# Nanobody variants against glycine cleavage system H protein

The target is glycine cleavage system H protein from Bordetella avium.

Target sequence: MSLPTDRKYTTSHEWVKAEGDVFVVGITENAQDQLGDLVFVGDVSVGANLKAGETAGVVESVKAASDIYAPVDGVIVAFNDELEANPNLINESAFTAWIFKIKPLNAADADKLLDAAGYEAVANG

Starting nanobody (VHH), numbered sequentially along the chain: QVQLQESGGGLVQAGGSLRLSCAASGSIDDLYVLGWYRQAPGKQRELVAVIFLGNSMYADSVKGRFTISRDNAKNTVYLQMDSLRPEDTAVYYCNALDVSGDLENYWGQGTQVTVSS

Predicted complex (target, then binder):
């Protein structure tokens, strides 16, 4: 499955897409494939101030649990409530099923993230 | 629909203080991320401070000198600016981000702050 080029990526398998003044964040197709069927997405605290690399939320499958990390310094402004009832939406379409939105302290921090080619090298490496 | 109106800008000597006010004409409840941005001539607009759900975050360049606050009864957000420096010279904009739907932004017209050395 090809990686969208309209967004940035982290080494911890988050994708980050700008939407106005906020960043929309999810996990990549690679990440959901390695986790398997998701049964829980949550522990995202709307209103929390996070540093890049701090835990922003949790995804759990029948096999494993994994943290989702803040890609930049910022404040969490939204959680995707559809994932509470239907975590498997991420398995169905990882690049559409966003998990949280974060308002970055410095929008230029996205320039420090990987483009699709950079992430492909990390994911395949 | 929210309309924002800033006041309190002006000329001040380095080391001085100013308090900016931003009055909202519509209701601003807990579903709004409130903030102050600034833009110096020839530079990109940058976030200075944000307040959301009782939590405040500040740009490193102003941390410890600026304080954002809100007064729900007056429907107003403030920026208290202490220990001002010439590099704080900019147009300051009030911002409200509605997080209940399509993430609509509302902006004030801006107020000039000039810090002389």
């Amino acid at each position: 499955m090809s990686l969208p080029t309209d967004r940035k990526y982290t080494t911890s398998h988050e994708w980050v897409k700008a939407e106005g003044d906020v960043f929309v964040v999810g996990i990549t197709e690679n990440a959901q494939d390695q986790l398997g069927d998701l049964v829980f997405v949550g522990d995202v605290s709307v209103g929390a101030n996070l540093k890049a690399g701090e835990t922003a939320g949790v995804v759990e499958s029948v096999k494993a649990a994994s943290d989702i990390y803040a890609p930049v310094d910022g404040v969490i402004v939204a959680f995707n409530d559809e994932l509470e009832a239907n975590p498997n939406l991420i398995n169905e379409s990882a690049f559409t099923a966003w998990i949280f939105k974060i308002k970055p302290l410095n929008a230029a921090d996205a320039d420090k993230l990987l483009d699709a080619a950079g992430y492909e090298a990390v994911a395949n490496g | 629909q929210v309309q924002l109106q800033e006041s309190g800008g002006g000329l001040v000597q380095a080391g001085g203080s100013l308090r900016l006010s931003c009055a909202a004409s519509g209701s601003i409840d807990d579903l709004y991320v409130l903030g102050w941005y600034r833009q110096a001539p020839g530079k990109q607009r940058e976030l200075v401070a944000v307040i959301f759900l009782g939590n405040s975050m500040y740009a490193d360049s102003v941390k410890g000198r600026f304080t954002i606050s809100r007064d729900n009864a007056k429907n107003t957000v403030y920026l208290q600016m202490d220990s001002l420096r010439p590099e704080d010279t900019a147009v300051y904009y009030c911002n409200a981000l509605d997080v209940s739907g399509d993430l609509e932004n509302y902006w004030g017209q801006g107020t000039q702050v000039t810090v002389s050395s």

All structures and binding effects here come from a prediction model, and none has been measured.

## M57L

The M57L mutation is predicted to be neutral for binding. In CDR2 of the binder, Met57 lies against the target's Asn49, Gly74 and Leu105, and leucine reaches the same residues. Either hydrophobic side chain appears able to cover this patch. The starting design remains the reference, the design on which each new variant is built and against which it is compared.

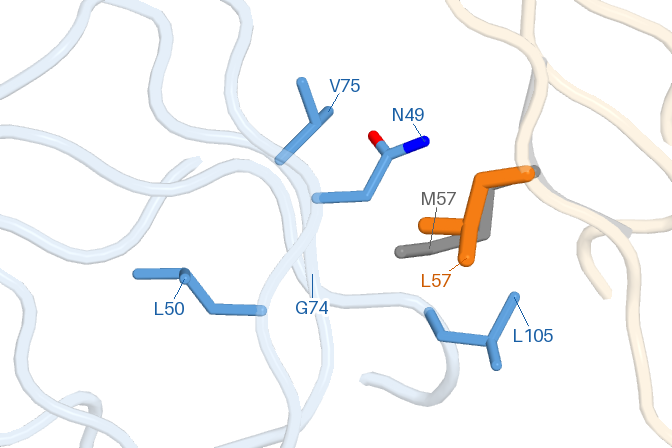
M57L beside target Asn49, Gly74 and Leu105, with the old side chain gray, the new one orange and target residues blue. The close-ups each come from a single predicted structure, whose polar contacts are dashed; the text counts only contacts that most of the models share.

## L31G and N105S

The variant with L31G and N105S is predicted to be a better binder than the reference. Position 31 in CDR1 makes no lasting contact with the target as either leucine or glycine. In CDR3, the shorter Ser105 keeps the hydrogen bond that Asn105 makes to target Asp21, and binder Met57 gains a contact with target Asp73. These modest differences do not show which mutation helps. Both are carried forward in the new reference.

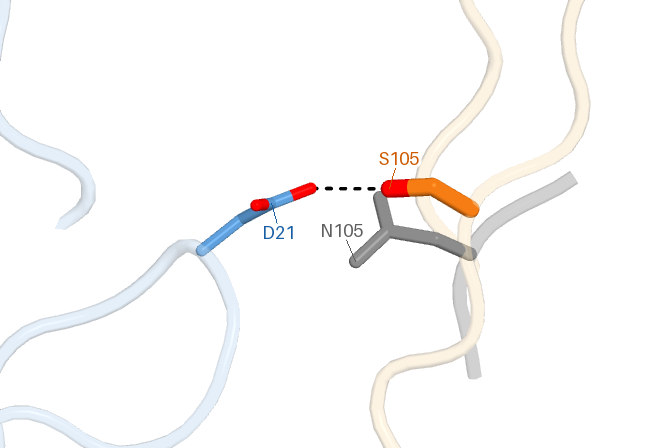
N105S beside target Asp21.

## V33A and L97N

Predicted binding worsens sharply with V33A and L97N. In CDR1, Val33 rests against target Lys103, whereas Ala33 meets target Gly47 in a shifted pose. In CDR3, Leu97 only grazes the target's Asp21, Val22 and Lys103, while Asn97 hydrogen-bonds to its Asn49 and touches its Val75.

The binder also loses the contacts of Phe52 with target Gly47 and Met57 with target Asp73, along with the Ser105 bond to target Asp21. The new hydrogen bond apparently cannot make up for this rearrangement, and neither mutation is kept.

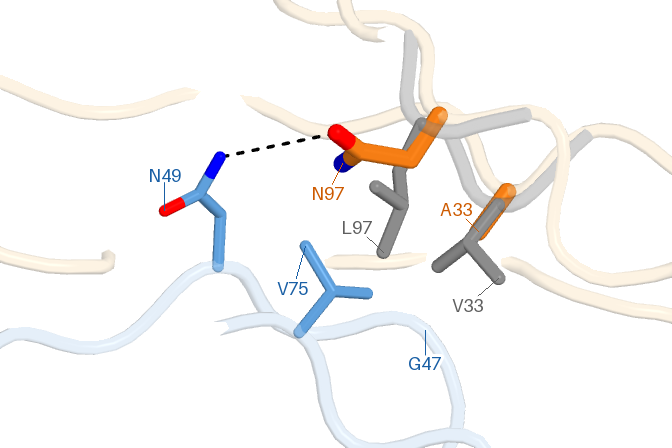
L97N and V33A with target Gly47, Asn49 and Val75, the old binder laid onto the new pose.

## L97Q and L103N

For the binder carrying L97Q and L103N, modelled association is disfavored relative to the reference. Both CDR3 leucines touch the target only lightly. Gln97 adds a hydrogen bond to target Lys103, and Asn103 bonds to target Glu19 while resting on target Val22. Binder Met57 trades target Asp73 for Val75.

Polar groups must shed water to form such bonds, which may explain why adding them brings no net gain. The reference stays.

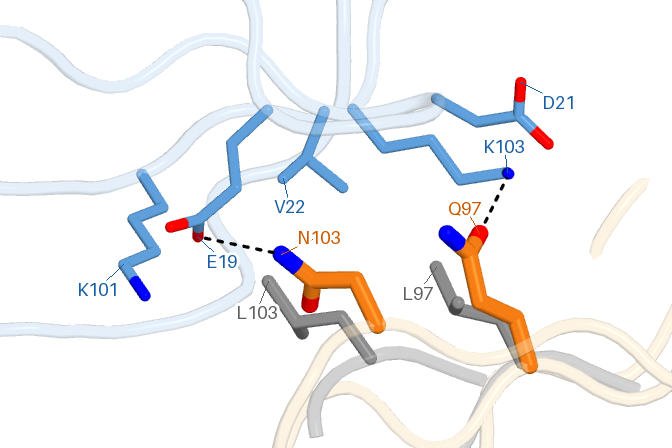
L103N and L97Q near target Glu19, Val22 and Lys103.

## V33F and N55L

The model estimates that V33F with N55L greatly diminishes binding, and it cannot place this variant reliably on the target. In the reference, Val33 contacts target Lys103, and Asn55 in CDR2 hydrogen-bonds to the backbone of target Gly47. Phenylalanine may crowd the first site, and a leucine side chain cannot form the bond at the second. Either could be responsible, and both are dropped.

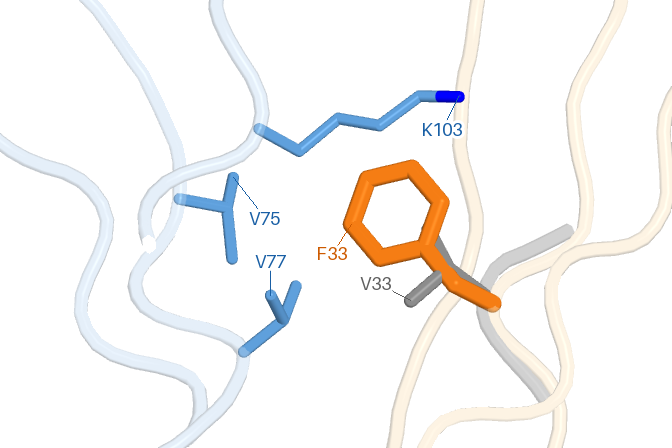
V33F near target Val75, Val77 and Lys103.

## F52W and L53M

Together, F52W and L53M are predicted to be strongly destabilizing for binding. In the reference CDR2, Phe52 covers the target's Val46, Gly47, Val75 and Val77, and Leu53 leans on the same Val46. The variant has no well-defined pose. Both replacements are hydrophobic, so shape may be the difficulty, with tryptophan possibly too large for the patch. The pair is not kept.

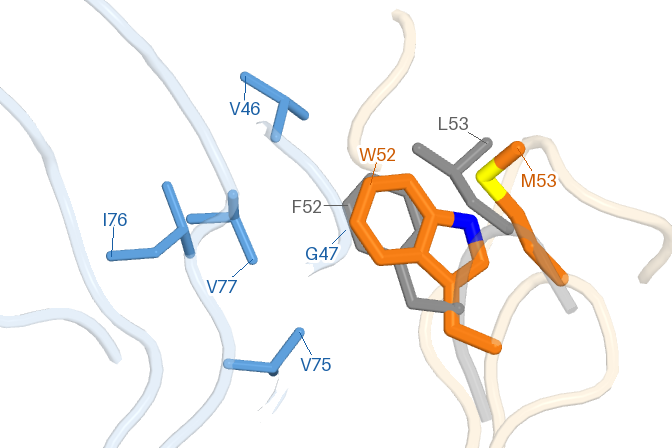
F52W and L53M near target Val46, Gly47, Val75 and Val77.

## V33A and F52S

The variant with V33A and F52S is expected to be a far worse binder than the reference. Ser52 gives up the phenyl ring's hydrophobic contacts and instead hydrogen-bonds to the backbone of target Gly47 and to both the backbone and side chain of target Asn49. Binder position 33 moves from target Lys103 to Val75 as the pose shifts.

The binder's Asn55, Met57 and Val99 find new partners, but Leu53 leaves target Val46, and the original hydrogen bonds of Asn55 and Ser56 disappear. Shrinking both side chains probably removes packing that holds the nanobody in register. The reference is unchanged.

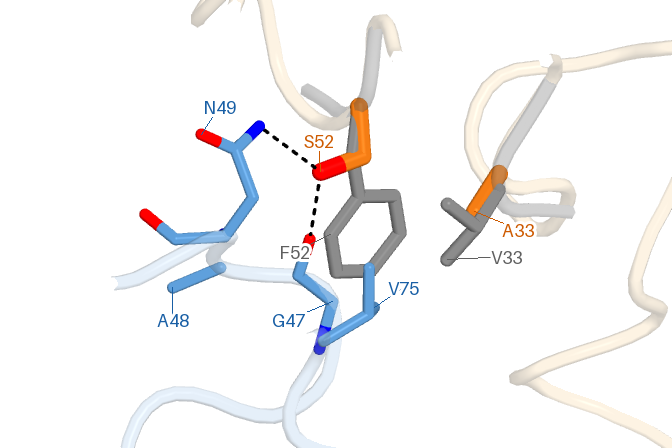
F52S and V33A with target Gly47, Asn49 and Val75, the old binder laid onto the new pose.

## L103F

Predicted binding improves with L103F. Binder Leu103 merely brushes the target's Glu19, Val22 and Lys101, whereas Phe103 settles against Val22 and Lys101. The broader ring plausibly covers the valine and the hydrocarbon part of the lysine more fully. This variant becomes the reference.

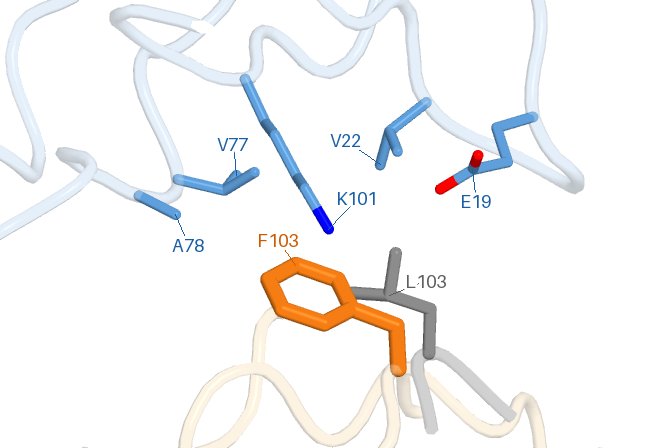
L103F near target Glu19, Val22 and Lys101.

## N95V

For the binder carrying N95V, computed association is heavily disfavored, with no dependable pose. Asn95, at the base of CDR3, has only a marginal contact with target Lys103, which does not explain so large an effect. A branched, nonpolar valine might disturb the loop or the surroundings of that lysine. Asn95 is retained.

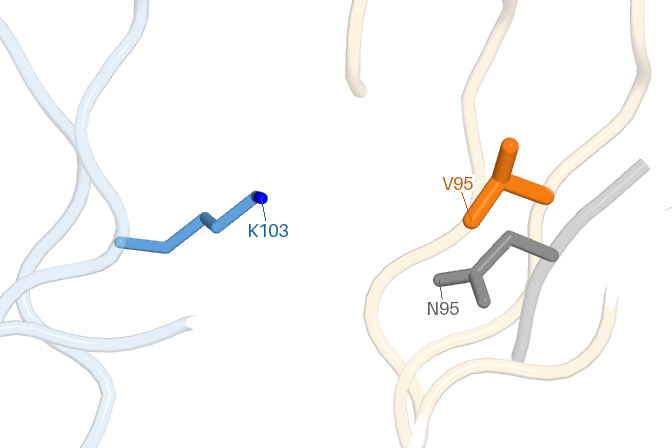
N95V beside target Lys103.

## A59Y and S105W

The model estimates that A59Y with S105W weakens binding substantially. In CDR2, Ala59 only skims target Leu105, and Tyr59 does little more, brushing the target's Leu105 and Asn106. Binder Trp105 lies against target Asp21 and Val22, but the serine's hydrogen bond to Asp21 is gone. Binder Val99 also loses target Val77.

Replacing a polar partner of the aspartate with a bulky ring is a plausible cost, although the tyrosine may contribute too. Neither mutation is kept.

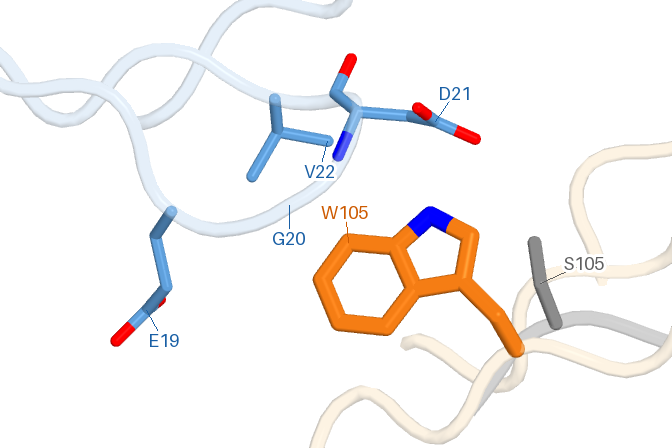
S105W near target Asp21 and Val22.

## A59P

A59P is predicted to be stabilizing for binding. Where binder Ala59 scarcely reaches target Leu105, Pro59 makes a firm contact with it. The compact ring adds nonpolar surface and may also stiffen this end of CDR2. The mutation joins the reference.

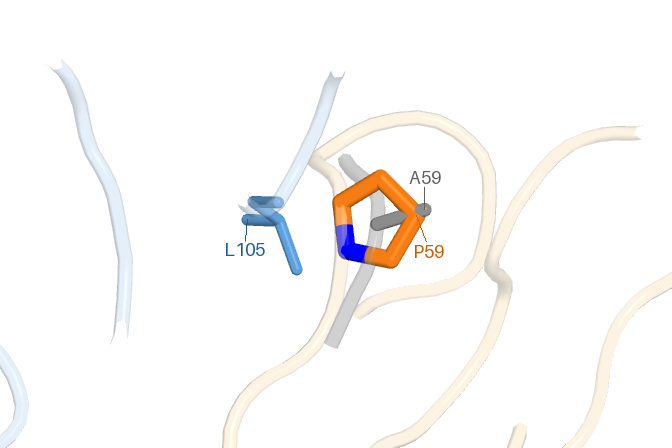
A59P beside target Leu105.

## Y58P and L97Y

The variant with Y58P and L97Y is modelled as a much worse binder than the reference. In CDR2, Pro58 loses the faint contact of Tyr58 with target Leu105. Binder Leu97, which now rests on target Asp21, gives way to a tyrosine lying on target Val22 and Val77.

Binder Asn95 gains a hydrogen bond to target Lys103, and binder Trp107 reaches target Asp21. However, the binder's Val50, Phe52 and Met57 lose the target's Lys103, Val75 and Asp73, respectively. A second consecutive proline may distort CDR2, or the larger tyrosine may unsettle the fit. Both are discarded.

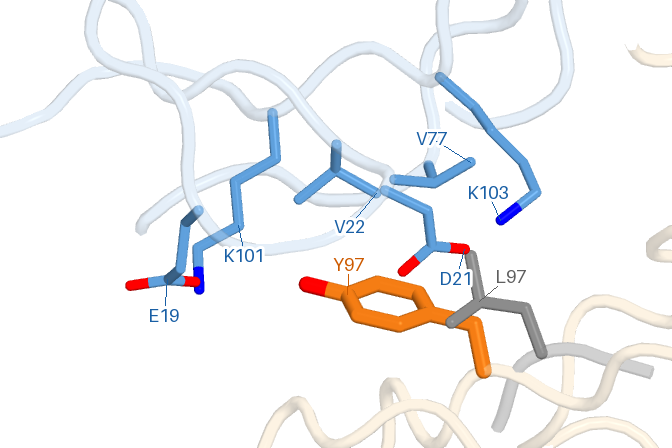
L97Y near target Asp21, Val22 and Val77.

## F52E

Predicted binding worsens drastically with F52E, and the model finds no convincing pose. The mutation puts a carboxylate where binder Phe52 covers the target's Val46, Gly47, Val75 and Val77. Burying a charge on this nonpolar surface is likely to be costly, as is losing the ring. Phe52 stays.

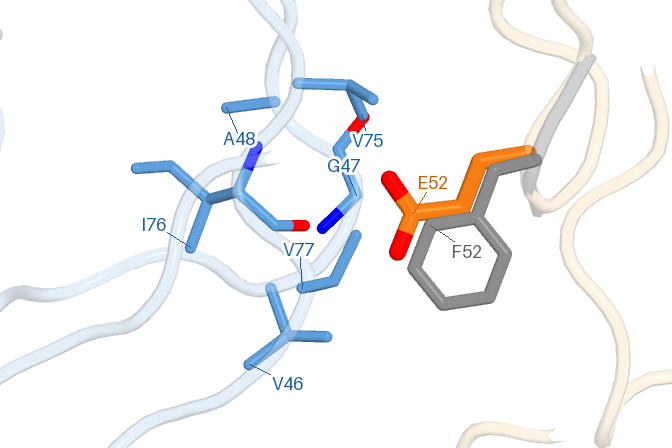
F52E near target Val46, Gly47, Val75 and Val77, the variant laid onto the earlier design's pose.

## Y58F and F103R

For the binder carrying Y58F and F103R, predicted association is less favorable than for the reference. Binder position 58 grazes target Leu105 with either ring. Arg103 gives up the packing of Phe103 on target Val22 and Lys101 and brings a positive charge close to that lysine. Repulsion and lost packing are the likelier causes, though Y58F is not tested alone. The reference stands.

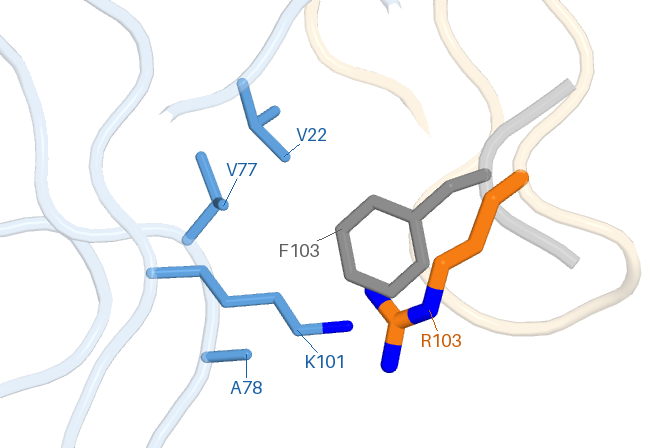
F103R near target Val22 and Lys101.

## S105F

The model estimates that S105F diminishes binding. Binder Phe105 still touches target Asp21 but cannot replace the hydrogen bond from Ser105. As with tryptophan, a large ring seems a poor substitute for a small polar partner of the carboxylate. Ser105 is retained.

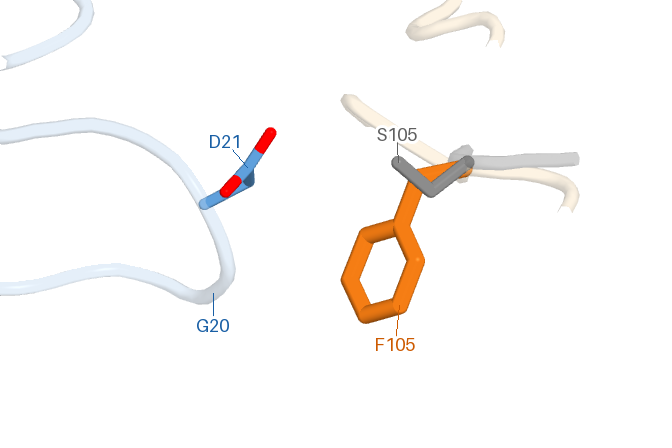
S105F beside target Asp21.

## Final design

The best design carries L31G, A59P, L103F and N105S. It is predicted to bind far better than the starting nanobody, and its interface is modelled with confidence.

Final sequence: QVQLQESGGGLVQAGGSLRLSCAASGSIDDGYVLGWYRQAPGKQRELVAVIFLGNSMYPDSVKGRFTISRDNAKNTVYLQMDSLRPEDTAVYYCNALDVSGDFESYWGQGTQVTVSS

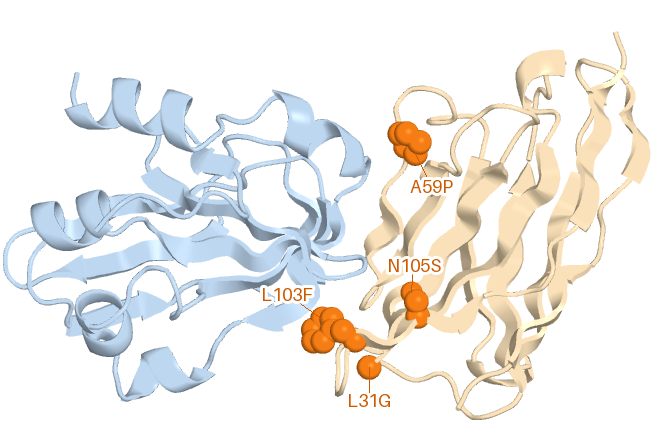
The final complex, with the target pale blue, the binder pale orange and side chains that differ from the start as orange spheres.

## What the target wants from a binder

The predictions favor well-fitted hydrophobic side chains across the target's strands. Binder Phe52 covers target Val46, Gly47, Val75 and Val77, flanked by the binder's Val33, Leu53 and Val99. Phenylalanine is the best residue tried at binder position 103, over target Val22 and Lys101. Target Leu105 is met by the binder's Leu47, Pro59 and Met57, with leucine serving about equally well at 57.

The favored designs also keep hydrogen bonds from binder Tyr37 to target Lys103, Asn55 to the backbone of target Gly47, and the Ser56 backbone to target Asn49. Target Asp21 suits a small polar partner such as serine at binder position 105.

The predictions argue against a charge at binder position 52, a large ring at 105 and valine at 95. On the weaker evidence of paired mutations, they also disfavor resizing Val33 or Phe52, replacing Leu97 and placing a positive charge near target Lys101. New hydrogen bonds bring no predicted gain in the variants that give up hydrophobic side chains to make them.